The target was the mRNA interferase MazF: MAKSYIPERNHIIWLDFEPTKGKEIRKYRPTLVLSSKEYNGATGLVICCPISTSIRGGNTEVPVNNLDQPSVVAASLIQTLSWKDRKAKFITEAEHPVMDEVLYRIIPLIGADQLFEESI

The starting binder was this nanobody, numbered sequentially along its chain: EVQLVESGGGVVQPGGSLRLSCAASGFTSGSLYMYWYRQAAGIERELIASIRILGDTKYADSVKGRFTISRDNSENTMYLQMNSLRAEDTGLYYCVKNDVSLGRRVTVTYVWGQGTLVTVSS

In silico complex, binder last:
């Protein structure tokens, strides 16, 4: 029995993004997986951020240097998508410090930085 | 040991300007907040400016409109542009950052620089 791939946290995967309306043009792009293998396997979903070669230099972009082209993770574009329905295919693992840098952007974007003490 | 190194302090006339810089020596990650503090002789340290990794800023009323904090996350460097300087701005200026470790337990520590002296004098 062949063992199917389940996306894991820190994997960079190909993922087919949902078409808007009736047209066949699809955006199959690299994507950084944030959610755990356990969550992804149990739900068929993945929490993730897209990766783009369109580098704008914003504070929520995180460079990725181990793909074929210079790329950034769009850390503010967090999505939950079905990986089973979207042709998920493993590419590589993100290198240090990509995941940490993405999390350092996500933490304040969702207000989780307020959990830290502010005493100096 | 991770250290912060301030530069750009000096002697300046009232109404003048200075630009302070703060650079980390060695690798540091997870600076969600960076700060400038100042300390005049005989007074407790005063928080005068803060900046988040996303670029949001806050200022003490005593410097608002005259000082501008900025950061370059790619260089892990912070700046303080000080304009319209006054005698009461004289003091030792400290760069401070939080250092957030994303391990099994999230830990937050604060790293202080040695300070750079600013003297506003005619």
């Amino acid at each position: 029995m062949a063992k199917s791939y389940i996306p894991e946290r820190n994997h960079i995967i190909w993922l087919d993004f949902e078409p808007t309306k009736g047209k066949e043009i699809r955006k199959y792009r690299p994507t950084l997986v944030l959610s755990s293998k356990e969550y992804n396997g149990a739900t068929g979903l993945v929490i993730c951020c897209p990766i783009s070669t369109s580098i704008r230099g914003g504070n929520t972009e995180v460079p990725v240097n181990n793909l074929d082209q210079p790329s950034v993770v769009a850390a503010s574009l967090i999505q939950t998508l079905s990986w089973k329905d979207r042709k998920a295919k493993f590419i590589t693992e993100a290198e240090h410090p990509v995941m940490d840098e993405v999390l350092y952007r996500i933490i304040p974007l969702i207000g989780a930085d307020q959990l830290f003490e502010e005493s100096i | 040991e991770v250290q912060l190194v301030e530069s750009g302090g000096g002697v300046v006339q009232p109404g003048g300007s200075l630009r302070l810089s703060c650079a980390a020596s060695g690798f540091t990650s997870g600076s969600l907040y960076m700060y400038w503090y100042r300390q005049a002789a005989g007074i407790e340290r005063e928080l005068i400016a803060s900046i988040r990794i996303l670029g949001d800023t806050k200022y003490a009323d005593s410097v608002k409109g005259r000082f501008t904090i900025s950061r370059d996350n790619s260089e892990n460097t912070m700046y303080l542009q000080m304009n319209s300087l006054r005698a009461e701005d004289t003091g030792l200026y400290y760069c401070v950052k939080n250092d957030v470790s994303l391990g099994r337990r999230v830990t937050v520590t604060y790293v202080w620089g040695q300070g750079t002296l600013v003297t506003v004098s005619s």

All structures and shifts in binding described here came from computation, not from measurement.

The first mutant changed Y to F at position 33, in CDR1, and was predicted to bind the target better. The tyrosine had hydrogen-bonded to the target's D113. Without its hydroxyl, the ring instead packed against target D113, F116 and E117. The binder's R52 also gained packing and a backbone hydrogen bond at target P108, although binder V100 stopped packing against target Y104. Closer packing may have outweighed the lost polar contact. This mutant became the incumbent, the best design so far and the base for further changes.

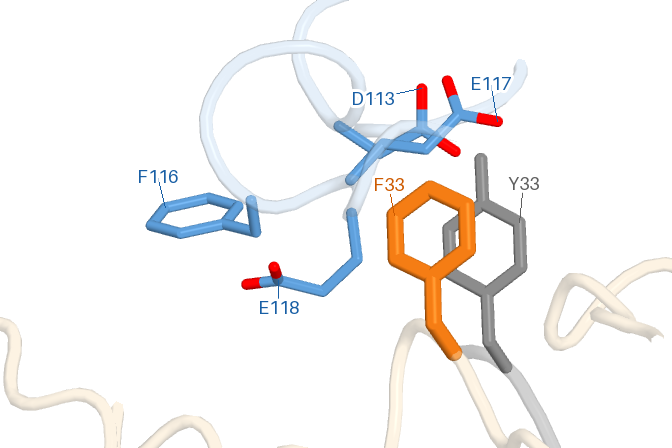
Y to F at position 33, with the old side chain gray, the new one orange, and target D113, F116, E117 and E118 blue. Only one of the repeated predictions is pictured each time, with dashes for its possible hydrogen bonds; the description keeps to bonds found in a majority of the models.

Under I to L at position 53, L to D at 54, S to T at 101 and V to I at 106, predicted affinity went down sharply. In the incumbent, CDR2's I53 and L54 had rested on target P108, with L54 also reaching L109. The mutant could not be placed reliably and was dropped. Putting a charged aspartate against that nonpolar patch was a plausible cause, though it was not tested separately.

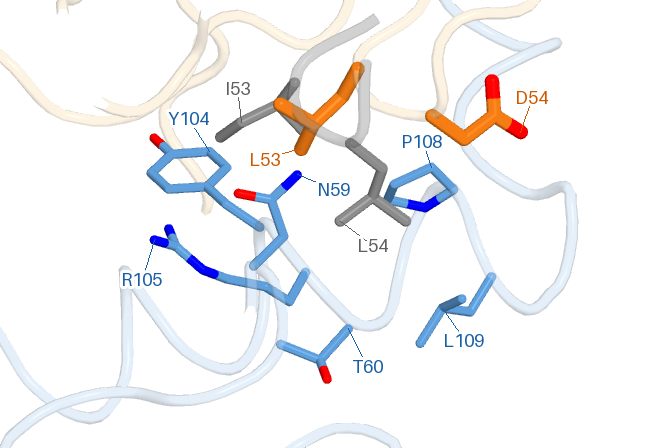
L to D at position 54 and I to L at 53, near target R105, P108 and L109.

For the mutant with S to L at position 29, L to Q at 32 and R to Y at 52, computed affinity decreased greatly. Binder L32 had lain against the target's aromatic Y104 and F116, while binder R52 had formed a salt bridge with D113. No dependable complex emerged, so the loss of nonpolar surface and positive charge remained only a possible explanation. The incumbent stayed.

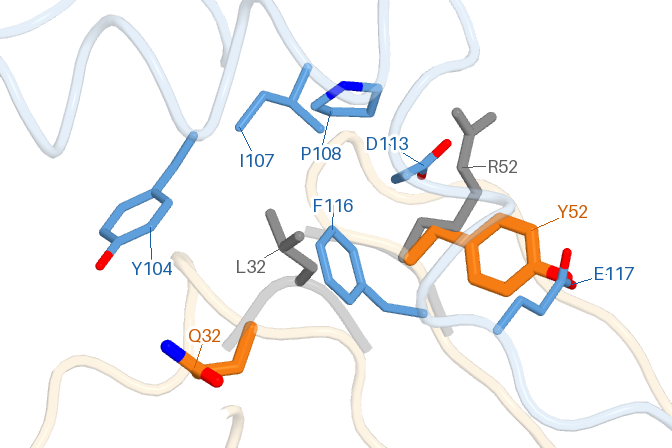
L to Q at position 32 and R to Y at 52, overlaid on the earlier pose beside target Y104, P108, D113 and F116.

Next came S to R at position 50, in CDR2, and the predicted verdict was neutral. The serine had only grazed target I120. Arginine packed against it and formed a salt bridge with target E117, and binder K58 reached I120 too. The cost of stripping water from the charges and ordering a long side chain may have cancelled these gains. Serine was retained.

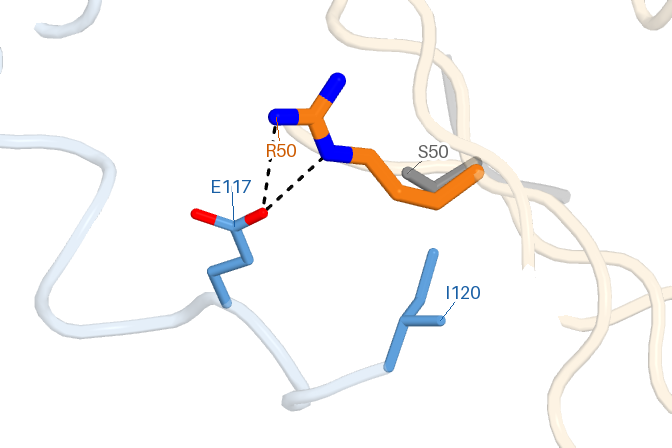
S to R at position 50, with target E117 and I120.

Introducing N to Q at position 98, in CDR3, kept predicted affinity about where it was. Both amides hydrogen-bonded to the backbone of target F116, suggesting that either length could do the job. A new contact between binder L32 and target I107 brought no evident benefit, and the change was not adopted at this step.

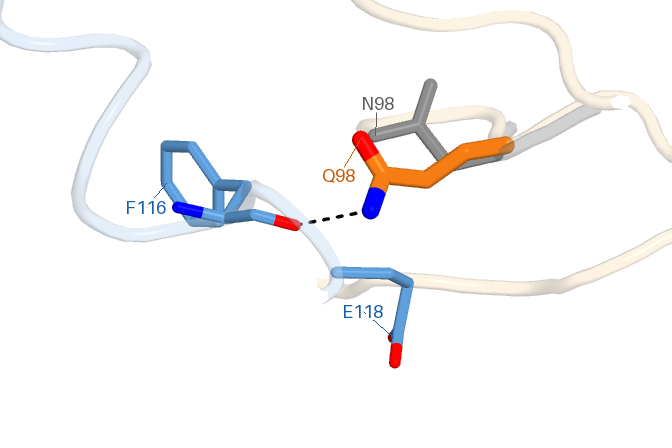
N to Q at position 98, with target F116 and E118.

By the next prediction, V to S at position 108 would leave binding much the same. This CDR3 residue packed against target F116 as either valine or serine, so the contact apparently tolerated a smaller, polar side chain. The incumbent kept its valine.

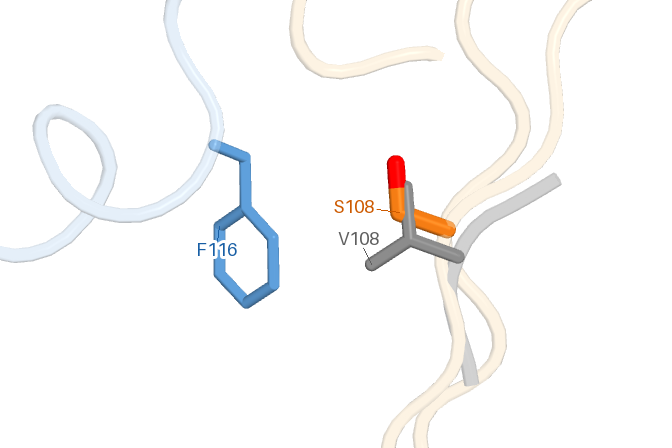
V to S at position 108, with target F116.

With S to M at position 29, F to M at 33, S to T at 50 and S to R at 101, the binder was expected to bind far worse. The three serines had been at the fringe of the interface, whereas F33 had sat against target D113, F116 and E117. Trading its flat ring for flexible methionine may have hurt, as may the added bulk elsewhere. With no trustworthy structure, these could not be distinguished. Nothing was carried forward.

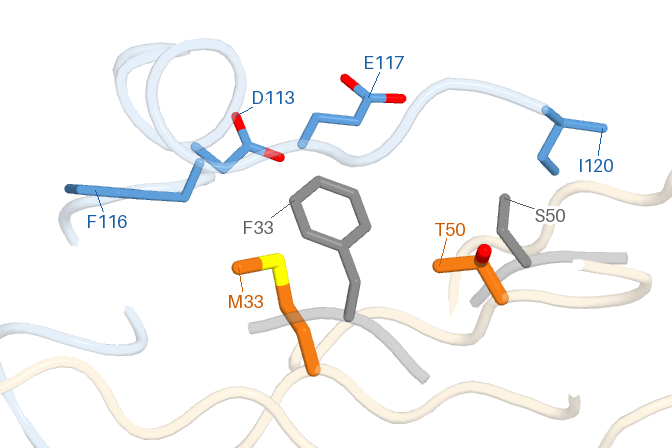
F to M at position 33 and S to T at 50, with target D113, F116, E117 and I120.

Under I to V at position 53, N to I at 98, V to N at 100 and L to Y at 102, modelled affinity fell steeply, and the incumbent stood. Binder N98 had hydrogen-bonded to the target backbone at F116, and binder L102 had nestled among target L103, Y104 and I107. Isoleucine's side chain cannot hydrogen-bond, and tyrosine might have crowded the leucine's site, but the mutant's placement was too uncertain to check either idea.

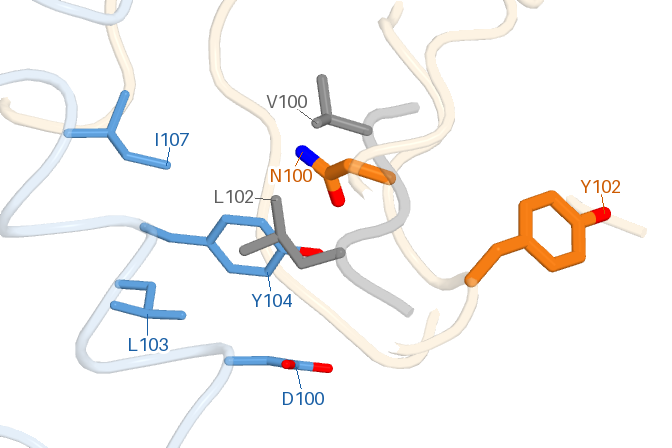
L to Y at position 102 and V to N at 100, overlaid on the earlier pose beside target L103, Y104 and I107.

The mutant combining S to F at position 29, R to N at 52, N to R at 98 and V to I at 100 showed a large decrease in predicted affinity. Binder N52 merely brushed target P108 and D113, losing arginine's hydrogen bond and salt bridge. Binder R98 gained a salt bridge with target E118, and I100 met target F116, but the binder's L32 and V106 left F116 and its Y35 lost a hydrogen bond to E118. The new contacts apparently could not offset the losses, and the mutant was set aside.

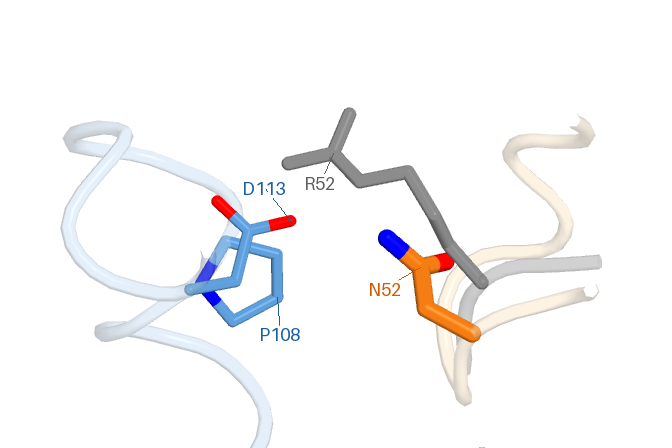
R to N at position 52, with target P108 and D113.

For M to L at position 34, N to Q at 98 and V to I at 100, the computed verdict was a gain. Position 34, in CDR1, had no persistent target contact before or after. Binder Q98 kept the hydrogen bond to the backbone of target F116, and both Q98 and I100 now packed against that residue. The backbone hydrogen bond to target Y104 passed from binder position 100 to L102, and binder S29 engaged target Y104 and R105, while binder L32, F33 and R52 each lost some packing. Fuller coverage of F116 by CDR3 may have helped, though glutamine alone had been neutral. All three changes entered the incumbent.

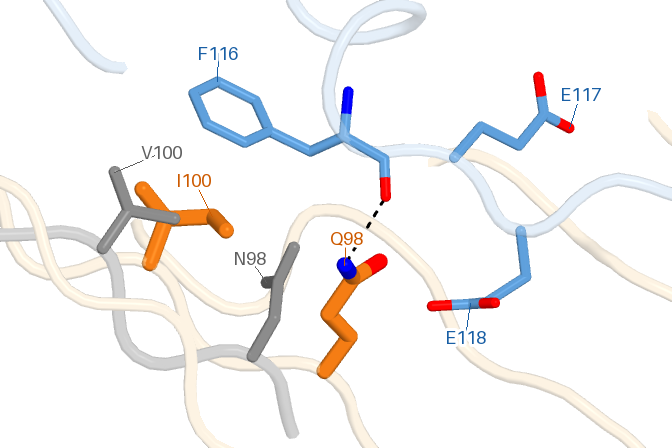
V to I at position 100 and N to Q at 98, with target F116, E117 and E118.

Introducing S to T at position 31, L to Y at 32, R to S at 104 and R to P at 105 raised predicted affinity. In this incumbent, CDR1's L32 had packed only against target D113. Tyrosine kept that contact, extended to target I107 and P108, and hydrogen-bonded to the backbone of target Y104. A ring tipped with a hydroxyl seemed well suited to a nonpolar surface beside exposed backbone, even though binder I53 and L54 gave up some packing. The other three positions made no lasting target contact, but could have influenced loop shape or overall charge. All four changes were carried forward.

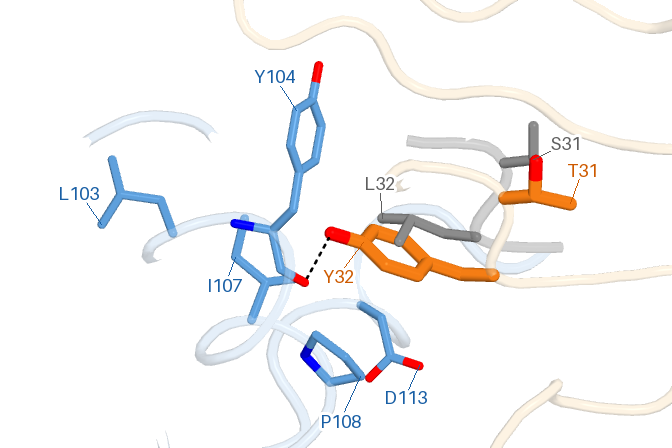
L to Y at position 32 and S to T at 31, with target Y104, I107, P108 and D113.

The mutant with Y to R at position 35, R to E at 52 and L to K at 102 was predicted to bind far worse. It gave no credible bound arrangement and was discarded. Binder Y35 had packed against target E118 and hydrogen-bonded to its backbone, a fit that arginine may have disturbed. Glutamate at 52 would presumably have repelled target D113, and lysine at 102 would have brought charge to the target's nonpolar L103 and I107.

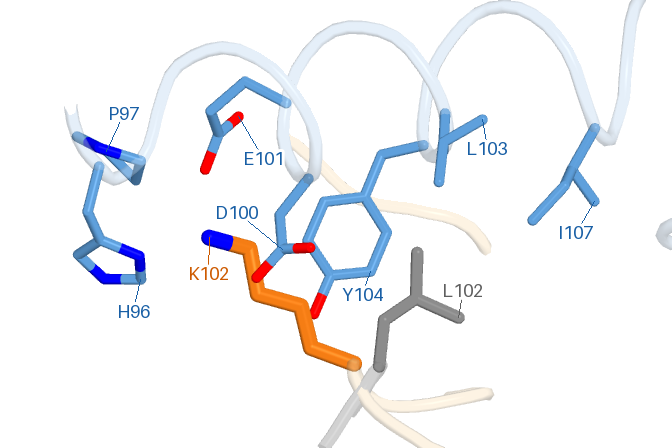
L to K at position 102, overlaid on the earlier pose near target D100, L103, Y104 and I107.

Under Y to L at position 32, R to N at 52, V to I at 106 and Y to N at 110, expected affinity went down. Binder L32 touched target F116 but lacked all of the tyrosine's contacts. Binder N52 offered target D113 a hydrogen bond in place of a salt bridge, and I106 lost steady contact with target F116. Binder N110 still hydrogen-bonded to target E118 but no longer packed against it. The damage may have been spread across these sites, and the incumbent held.

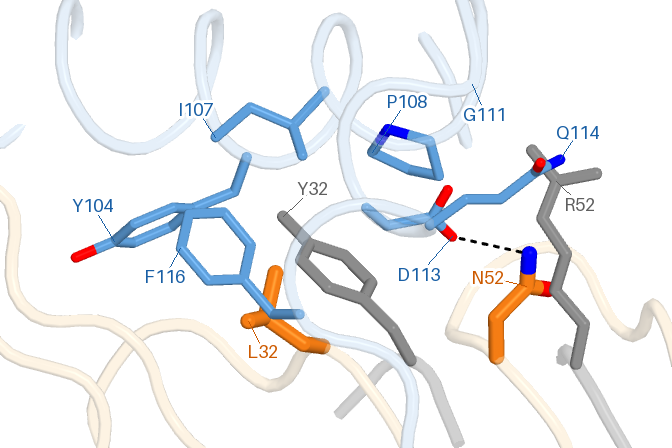
Y to L at position 32 and R to N at 52, with target Y104, P108, D113 and F116.

With F to Y at position 33, R to N at 52 and S to R at 101, the binder's modelled affinity decreased greatly. Y33 regained its hydrogen bond to target D113, but N52 scarcely reached target P108 or D113, and R101 remained as peripheral as the serine. Binder Y32 also lost its hydrogen bond to target Y104 and its packing against I107. Removal of R52 was again a suspect, though never on its own. None of the changes was kept.

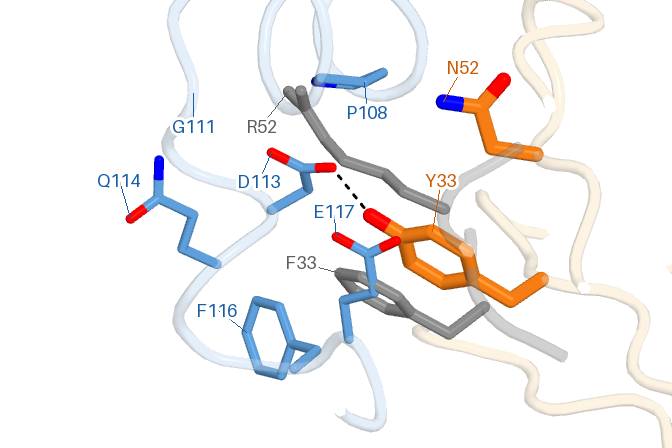
F to Y at position 33 and R to N at 52, with target P108, D113, Q114 and E117.

The single change of I to F at position 100 drew a predicted verdict of a heavy loss. Phenylalanine still packed against target F116 and even made a backbone hydrogen bond to target Y104. However, binder Y32 lost its own bond to Y104, and binder S29 lost contact with target E101 and Y104. CDR2 recovered some packing, but the larger ring probably shifted CDR1 out of its favored position. Isoleucine stayed.

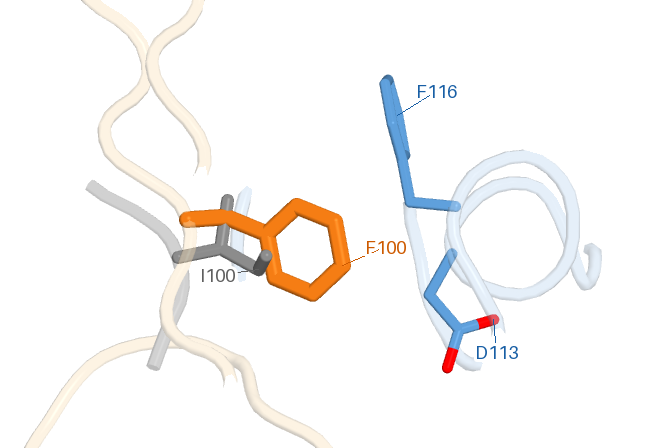
I to F at position 100, with target D113 and F116.

Introducing Q to R at position 98 lowered computed affinity. Arginine preserved the hydrogen bond and packing at target F116 and added a salt bridge with target E118, while binder S50 lost a hydrogen bond to target E117. That exchange did not clearly explain the decline. Glutamine was retained.

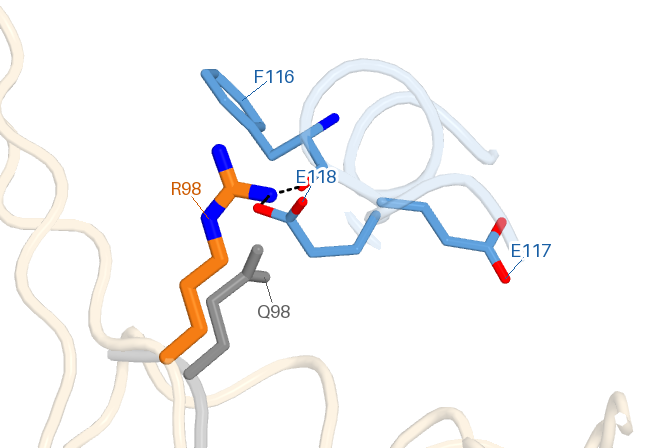
Q to R at position 98, with target F116, E117 and E118.

As predicted, S to I at position 29, R to Y at 52 and Y to E at 110 would make binding much weaker. No reliable complex was obtained, and the incumbent remained. Its contacts suggested several costs: isoleucine could not replace serine's hydrogen bond to target E101, tyrosine could not form a salt bridge with target D113, and glutamate would face the like charge of target E118.

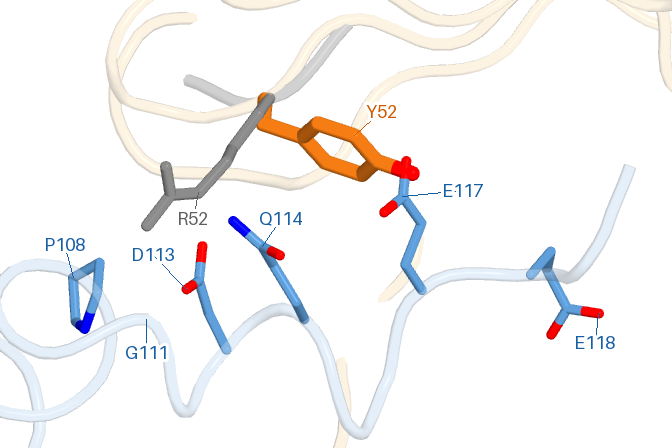
R to Y at position 52, overlaid on the earlier pose beside target P108, D113 and Q114.

With L to P at position 54, the binder was predicted to bind far worse. Leucine had packed against target P108, whereas proline only skimmed target N59 and R105. Binder R52 lost its hydrogen bond to the P108 backbone, S50 lost its bond to target E117, and F33 came away from target Q114. Proline's short reach and constrained backbone may have unsettled CDR2 and its neighbors, and leucine was kept.

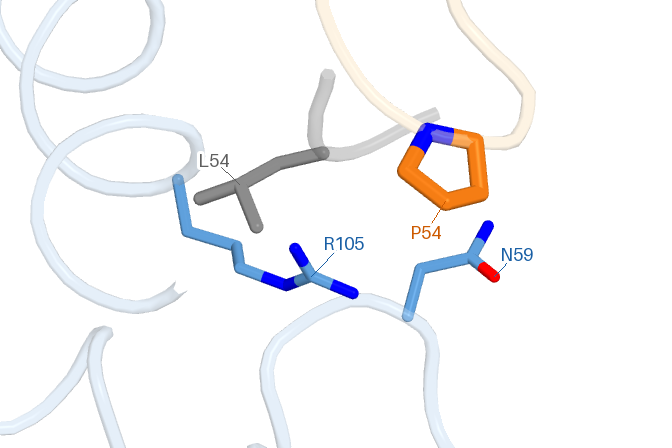
L to P at position 54, with the old binder overlaid on the new pose near target N59 and R105.

The best design overall was the incumbent, predicted to bind far better than the starting nanobody. It carried T31, Y32, F33 and L34 in CDR1, and Q98, I100, S104 and P105 in CDR3.

Its sequence was: EVQLVESGGGVVQPGGSLRLSCAASGFTSGTYFLYWYRQAAGIERELIASIRILGDTKYADSVKGRFTISRDNSENTMYLQMNSLRAEDTGLYYCVKQDISLGSPVTVTYVWGQGTLVTVSS

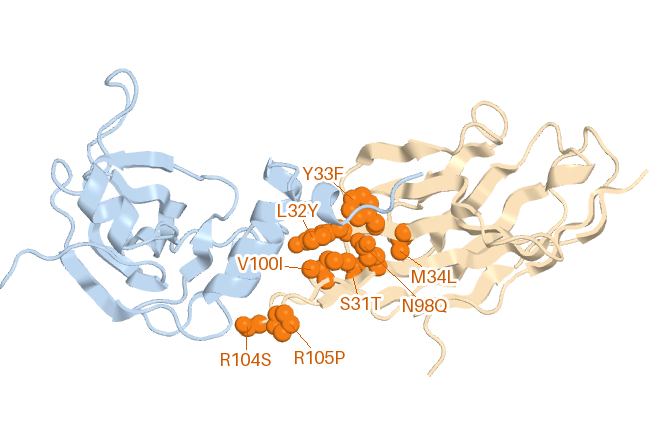
The whole final complex, with the target pale blue, the binder pale orange, and side chains that differ from the start as orange spheres.

Taken together, the predictions favored a binder that covered the target's Y104, I107, P108 and F116 while supplying polar partners for its acidic D113, E117 and E118. In CDR1, that meant phenylalanine at 33, the only improvement isolated by a single change, and probably tyrosine at 32. In CDR2, it meant leucine at 54 against target P108 and arginine at 52 linking the P108 backbone to D113. Every mutant that replaced this arginine fared worse, although each carried other changes too. In CDR3, the favored design had an amide at 98 and a medium-sized aliphatic residue at 100 against target F116, with leucine at 102 against target L103, Y104 and I107. Binder tyrosines at 35 and 110 held target E118, and position 108 tolerated serine.

The predictions argued against proline at 54, phenylalanine at 100 and, less directly, charges facing the nonpolar patches or acids facing the target's acids. Extra salt bridges were no shortcut, since arginine was neutral at 50 and unfavorable at 98. The predictions instead favored side chains that fitted closely while preserving the binder's hold on target P108, D113 and F116.